# Redesigning a minibinder against cytochrome c-552

The target was cytochrome c-552 from Thermaceae.

Target sequence: MKRTLMAFLLLGGLALAQADGAKIYAQCAGCHQQNGQGIPGAFPPLAGHVAEILAKEGGREYLILVLLYGLQGQIEVKGMKYNGVMSSFAQLKDEEIAAVLNHIATAWGDAKKVKGFKPFTAEEVKKLRAKKLTPQQVLAERKKLGLK

Starting binder sequence: QSLLQELDRAFRRHKRKFEREMREGPSAELNAYAMRIYRNIGEALKNYAEEEMSKEDQRELAELFRELEKETDAKKAAELLTEILEIMKERAQ

Computed backbone of the complex, before any changes:
């Protein structure tokens, strides 16, 4: 009886950890959609574009900065211009930011396109949380990657 | 489905969500977040009108887009977007 209860609790705990990124993504899906395709002109796609970002040196850090500090200004994704604001999600815990980025990187096949992809970690997020950037400065970081 | 229909569905989903959240816990931060979403949708609608609609229709919408650009209250912005979308859907046939 005690062994069965412990096994059940361990399985339950593991299942919760595995689902956190997808659950957190529900906050994003209203804009970026469940399939990560966004809405042309309003909300840029994530699916496919995350792989382009991750292929750049510094791309992982840029994705973390977008969630921590937001993004404002004009960008181009897959030939479409977007000129608006992505809100900050700094109220999410470091572990939660890492989890949703891992969901975004894996849910639509982007991570498979990136050689040597490793999961995001709470430590990476913690390091970047100490840097206070404006959404316009996050746009500047995007431009440094060579992205439009 | 057309881009206009996608934008209308996205607007209606967000509007329902924000109206519920404002009833449960109104705040300046929630209003600011809603305004950013509404302005992003408005920008896409403005570009759609410029590319797909007649100059006469664009002139009809112009004051509403200008009002949306200046608006800071999410409830009023949602009313403006509702009116813009009603006009655009009627004209886009």
């Amino acid at each position: 009886m005690k062994r069965t209860l412990m096994a059940f609790l361990l399985l339950g705990g593991l299942a919760l950890a595995q689902a956190d990124g997808a659950k957190i993504y529900a906050q994003c899906a209203g804009c970026h959609q469940q399939n990560g395709q966004g809405i042309p002109g309003a909300f840029p796609p994530l699916a496919g574009h995350v792989a382009e970002i991750l292929a750049k040196e510094g791309g992982r850090e840029y994705l973390i900065l977008v969630l921590l500090y937001g993004l404002q200004g004009q960008i181009e994704v897959k030939g479409m211009k977007y000129n608006g604001v992505m809100s900050s999600f700094a109220q999410l815990k470091d572990e939660e930011i890492a989890a949703v980025l891992n969901h975004i990187a894996t849910a639509w096949g982007d991570a498979k396109k990136v050689k040597g992809f490793k999961p995001f970690t709470a430590e990476e997020v913690k390091k970047l949380r100490a840097k206070k950037l404006t959404p316009q400065q996050v746009l500047a970081e995007r431009k440094k990657l060579g992205l439009k | 489905q057309s881009l206009l229909q996608e934008l209308d569905r996205a607007f209606r989903r967000h509007k329902r969500k924000f109206e519920r959240e404002m009833r449960e816990g109104p705040s300046a931060e929630l209003n600011a977040y809603a305004m950013r979403i509404y302005r992003n949708i408005g920008e896409a609608l403005k570009n759609y009108a410029e590319e797909e609609m007649s100059k006469e229709d664009q002139r009809e919408l112009a004051e509403l887009f200008r009002e949306l650009e200046k608006e800071t209250d999410a409830k009023k912005a949602a009313e403006l977007l509702t009116e813009i979308l009603e006009i655009m859907k009627e004209r886009a046939q």

Every structure and binding outcome described here came from computation rather than experiment.

## 1. Tyrosine in place of Ile41, glutamine in place of Asn47

Put simply, tyrosine in place of Ile41 and glutamine in place of Asn47, both in helix 2, made the binder stick more tightly in the prediction. Isoleucine had touched only the target's Phe43. Tyrosine kept that contact, reached target Gly30 and Cys31, and hydrogen-bonded to the Gly30 backbone. Gln47 met target Asn83, whereas asparagine had lacked a steady partner.

The binder also shifted: its Leu7 gained target Ala42 and Phe43, and its Tyr33 gained Gln27, while its Leu3 left Pro40 and its Arg36 lost Val85 and a hydrogen bond to Ser87. The tyrosine's reach and hydroxyl plausibly helped, but neither change was tested alone. Both were carried forward in the incumbent, the best design so far.

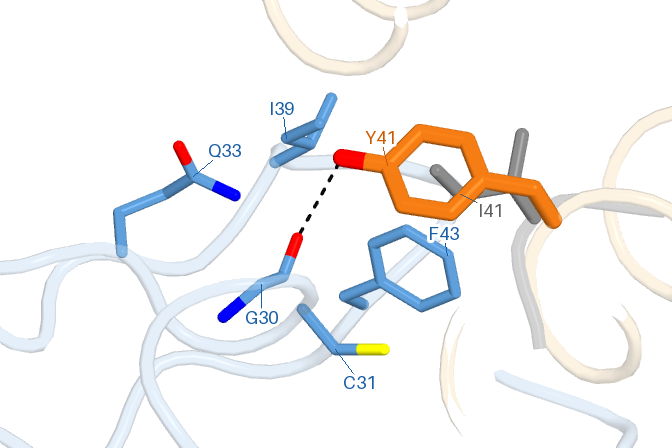
Tyrosine (orange) in place of Ile41 (gray), with the old binder laid onto the new pose and target Gly30, Cys31, Gln33, Ile39 and Phe43 in blue. The close-ups each come from a single predicted structure, whose polar contacts are dashed; some don't hold up in repeat predictions, and the text doesn't count them.

## 2. Valine in place of Leu3

Compared with the incumbent, valine in place of Leu3 in helix 1 was predicted to reduce affinity. Both side chains rested against target Gly41, but the binder's Arg36 lost a packing contact with target Ser87. Valine is shorter and less suited to helices than leucine, and either property may have mattered. Leucine stayed.

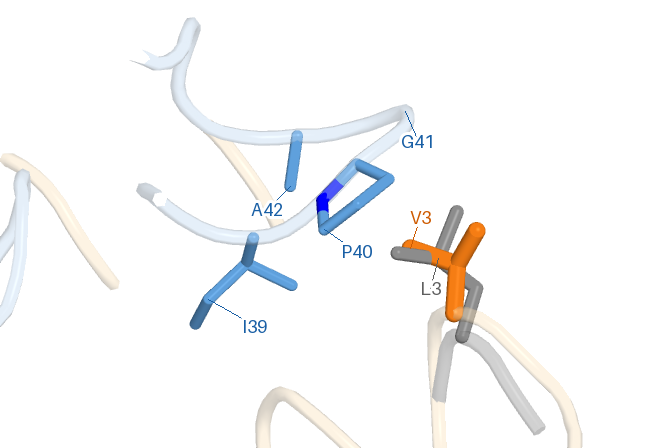
Valine in place of Leu3, with target Ile39, Pro40, Gly41 and Ala42.

## 3. Glutamine in place of Tyr41

Glutamine in place of Tyr41 rendered the modelled binder far less potent at binding the target. Tyrosine had lain against target Gly30, Cys31 and Phe43 and hydrogen-bonded to the Gly30 backbone. This candidate could not be placed reliably on the target, leaving no new contacts to interpret. Glutamine can form hydrogen bonds too, but presumably could not replace the broad, rigid ring. The change was dropped.

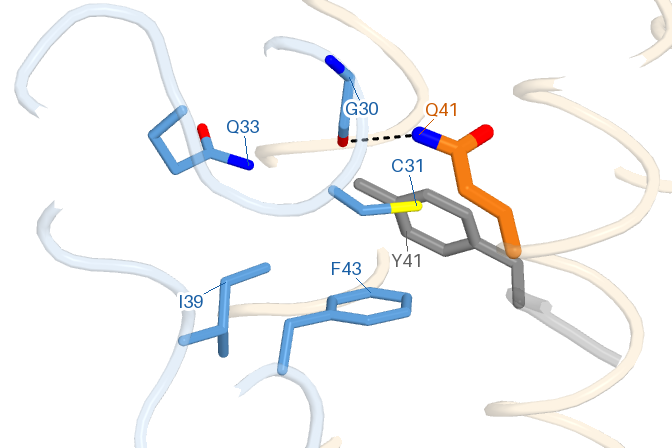
Glutamine in place of Tyr41, with target Gly30, Cys31, Gln33, Ile39 and Phe43.

## 4. Leucine in place of Glu43

With leucine introduced in place of Glu43 in helix 2, the binder's predicted affinity rose. Glutamate had made no lasting contact with the target, whereas leucine settled against target Val85. A nonpolar side chain likely suited that valine better than a charged one, which is costly to pull out of water. This candidate became the incumbent.

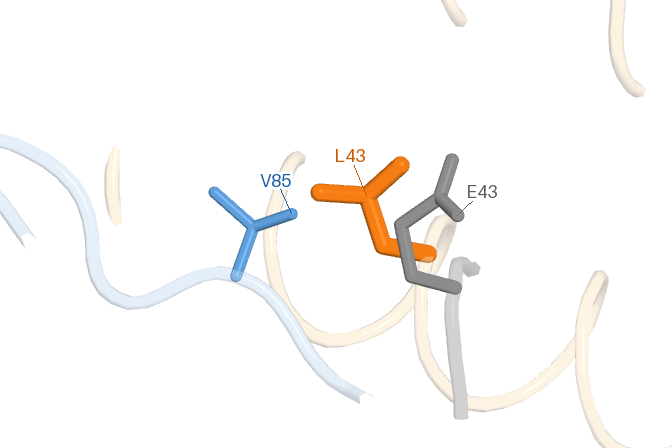
Leucine in place of Glu43, with target Val85.

## 5. Glutamine in place of Glu6

For the variant with glutamine in place of Glu6, predicted binding remained essentially unchanged. In helix 1, glutamate had grazed target Ile39, and glutamine grazed Pro40 instead. Binder Ala44 gained contact with target Ala42, while binder Leu7 and Leu43 lost target Phe43 and Val85, respectively. The charge at this peripheral position seemed to matter little, and the incumbent stood.

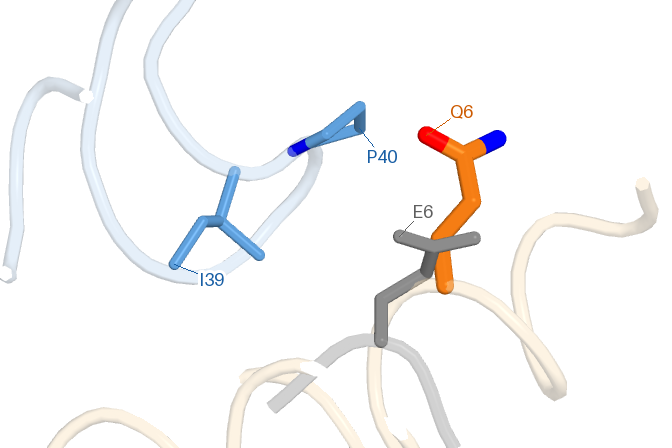
Glutamine in place of Glu6, with target Ile39 and Pro40.

## 6. Valine in place of Leu3, with Leu43 present

Put simply, valine in place of Leu3, now tried on the incumbent carrying Leu43, was predicted to make the binder stick less tightly. Leucine had sat against target Gly41, while valine only brushed the loop from Ile39 to Ala42. Binder Tyr33 gained a hydrogen bond to the backbone of target Ala26, apparently without making up the difference. The result agreed with candidate 2, and leucine was kept.

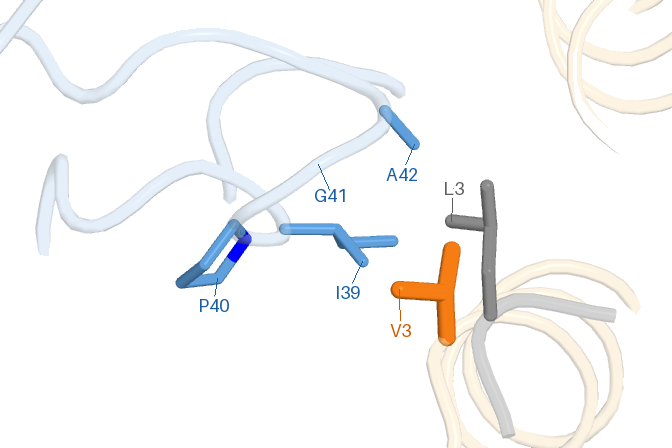
Valine in place of Leu3, beside target Ile39, Pro40, Gly41 and Ala42.

## 7. Tryptophan in place of Tyr41

Tryptophan in place of Tyr41 was predicted to reduce affinity relative to the incumbent. It preserved the hydrogen bond to the target's Gly30 backbone and the contact with Phe43, but leaned against Ile39 instead of Gly30. The larger ring probably fitted this site less closely, suggesting that shape mattered along with hydrogen bonding. Tyrosine remained.

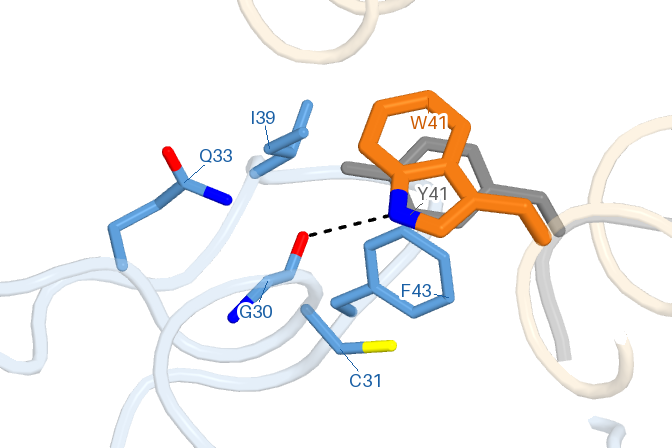
Tryptophan in place of Tyr41, with target Gly30, Cys31, Gln33, Ile39 and Phe43.

## 8. Phenylalanine in place of Ile37

Phenylalanine in place of Ile37 in helix 2 rendered the design a far weaker binder in the prediction. Isoleucine had nestled against target Gly30, whereas phenylalanine merely skimmed Cys31. Glycine lets a neighbour approach the backbone closely, and that tight spot may have had no room for a rigid ring. The change was discarded.

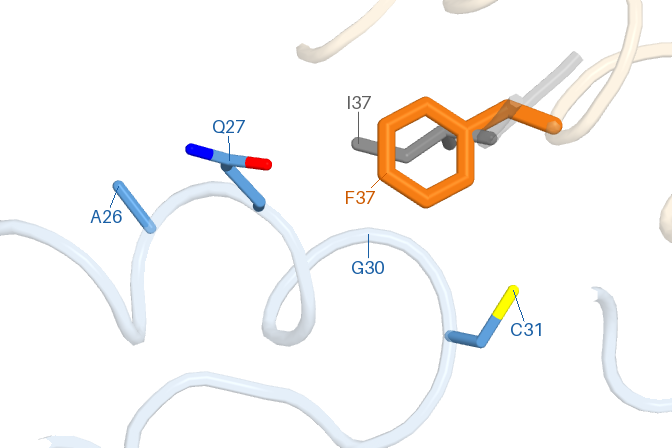
Phenylalanine in place of Ile37, with target Ala26, Gln27, Gly30 and Cys31.

## 9. Tyrosine in place of Glu6

With tyrosine introduced in place of Glu6, computed affinity fell. Glutamate had hardly reached target Ile39, while tyrosine lay against both Ile39 and Pro40, and the binder moved. Its Leu3 gained target Pro40, its Ala10 gained Ile39, and its His14 hydrogen-bonded to the Gly30 backbone.

However, binder Leu7 lost target Ala42 and Phe43, and binder Arg13 lost its hydrogen bond to target Gln33. The contacts given up may have been worth more than those gained. The incumbent was retained.

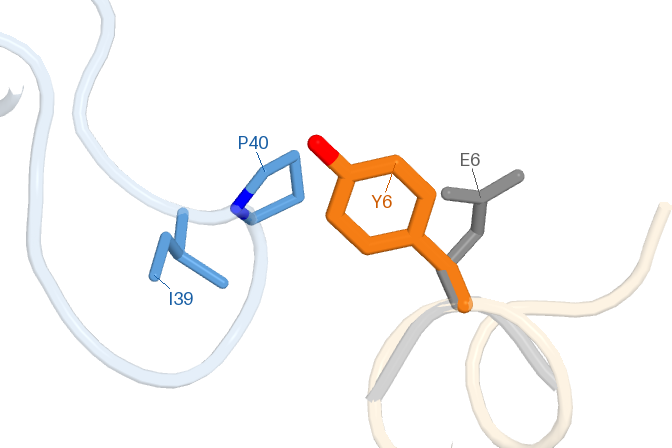
Tyrosine in place of Glu6, with target Ile39 and Pro40 and the old binder laid onto the new pose.

## 10. Leucine in place of Ala44, glutamine in place of Glu51

For the variant with leucine in place of Ala44 and glutamine in place of Glu51, both in helix 2, binding was expected to deteriorate. Leucine kept alanine's contact with target Phe43 and added Ala42, and binder Gln47 gained a hydrogen bond to the backbone of target Asn83. Position 51 had no consistent target partner before or after. These contacts did not explain the decline, and neither change could be blamed alone. Both were dropped.

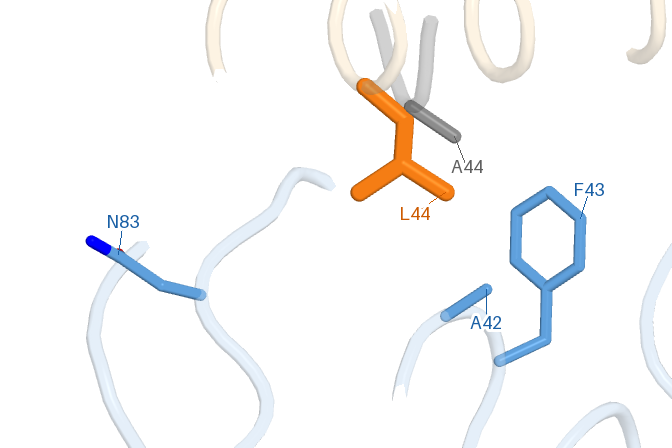
Leucine in place of Ala44, with target Ala42, Phe43 and Asn83.

## 11. Methionine in place of Tyr41, phenylalanine in place of Leu43

Put simply, methionine in place of Tyr41 and phenylalanine in place of Leu43 made the modelled binder stick far less tightly. Methionine still touched the target's Phe43 but lost both the packing and the hydrogen bond at Gly30. The binder's new phenylalanine met target Asn83 and Gly84 instead of Val85. Methionine's lack of a side-chain hydrogen-bond donor offered one explanation, though either change could have contributed. Neither was kept.

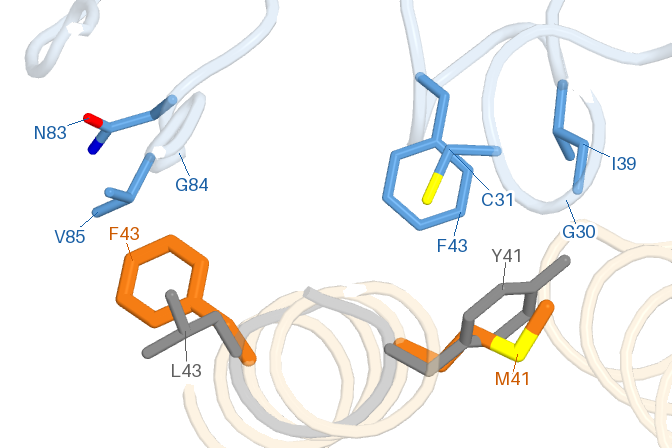
Methionine in place of Tyr41 and phenylalanine in place of Leu43, with target Gly30, Cys31, Ile39, Phe43, Asn83, Gly84 and Val85.

## 12. Methionine in place of Asn40

Compared with the incumbent, methionine in place of Asn40 in helix 2 was predicted to enhance affinity. Asparagine had touched target Cys31 and Phe43, and methionine held both while extending to Val85. Its longer, flexible, nonpolar side chain probably matched this hydrophobic patch better than a polar amide did. The change was carried forward.

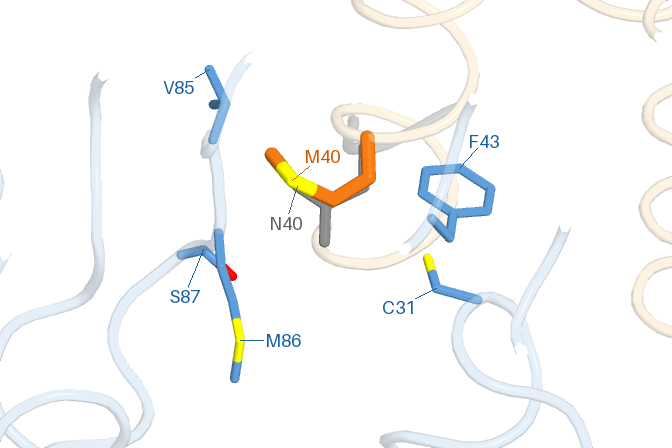
Methionine in place of Asn40, with target Cys31, Phe43, Val85, Met86 and Ser87.

## 13. Lysine in place of Leu3, alanine in place of Arg36

Lysine in place of Leu3 and alanine in place of Arg36 rendered the candidate far less potent in predicted binding. Lysine kept leucine's contact with target Gly41. In helix 2, arginine had lightly touched target Gln27, Ser87, Ser88, Phe89 and Gln91, whereas alanine sat against Phe89. Binder Tyr33 gained target Gln91 and Leu92, but binder Met40 lost target Phe43. That loss may have contributed, although the effects of the two changes could not be separated. The incumbent stood.

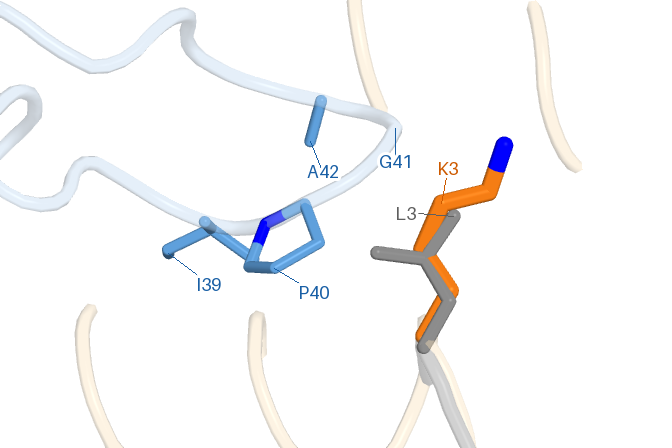
Lysine in place of Leu3, with target Ile39, Pro40, Gly41 and Ala42.

## 14. Phenylalanine in place of Leu7

With phenylalanine introduced in place of Leu7 in helix 1, predicted affinity fell sharply. Both side chains contacted target Ile39, Ala42 and Phe43. Binder Ala10 even gained target Ile39, and binder Arg36 hydrogen-bonded to the backbone of target Ser88. The contacts did not account for the drop, though the bulkier ring may have strained the fit. Leucine stayed.

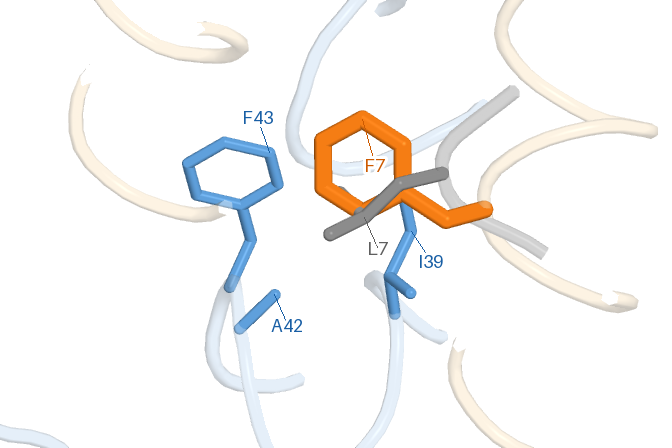
Phenylalanine in place of Leu7, with target Ile39, Ala42 and Phe43.

## 15. Glutamate in place of Tyr33

For the variant with glutamate in place of Tyr33 in helix 2, binding was predicted to improve. Both residues lay against target Gln27, so the contacts left the gain unexplained. A smaller, charged side chain may have suited that polar neighbour better than an aromatic ring. This candidate became the incumbent.

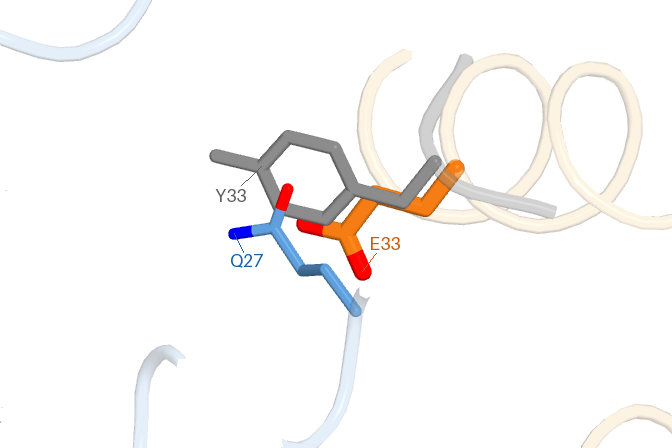
Glutamate in place of Tyr33, with target Gln27.

## The final design and what the target favored

Candidate 15 was the best overall, with a confidently modelled interface and far better predicted binding than the starting design. It carried the new residues Glu33, Met40, Tyr41, Leu43 and Gln47, all in helix 2.

Final binder sequence: QSLLQELDRAFRRHKRKFEREMREGPSAELNAEAMRIYRMYGLALKQYAEEEMSKEDQRELAELFRELEKETDAKKAAELLTEILEIMKERAQ

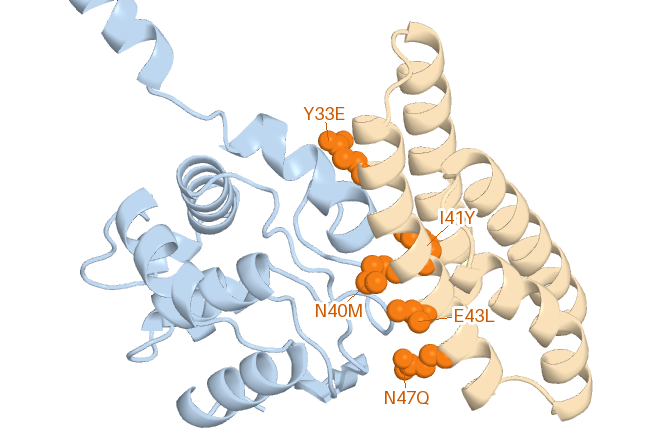
The whole final complex, with the target pale blue, the binder pale orange and the side chains that differ from the start as orange spheres.

The predictions favored a largely nonpolar core around the target's Phe43, formed by the binder's Leu7, Met40, Tyr41 and Ala44. Position 41 did best with tyrosine, which combined ring packing with a hydrogen bond to the target's Gly30 backbone. Positions 40 and 43 benefited from hydrophobic side chains that reached target Val85. Medium-sized aliphatic residues were preferred at position 7, against the target's Ile39 to Phe43 loop, and at positions 3 and 37, against target Gly41 and Gly30, respectively. Polar residues completed the interface: binder Arg13 hydrogen-bonded to target Gln33, and binder Arg36 to target Gln27, which binder Glu33 also touched.

The predictions disfavored phenylalanine at binder positions 7 and 37, tyrosine at 6, valine at 3, and glutamine or tryptophan at 41. Leucine at 44, methionine at 41, phenylalanine at 43, lysine at 3 and alanine at 36 appeared only in unfavorable pairs, so the case against each was less certain. Overall, predicted binding favored side chains matched to the local size and polarity of the target over ones that simply added bulk or contacts.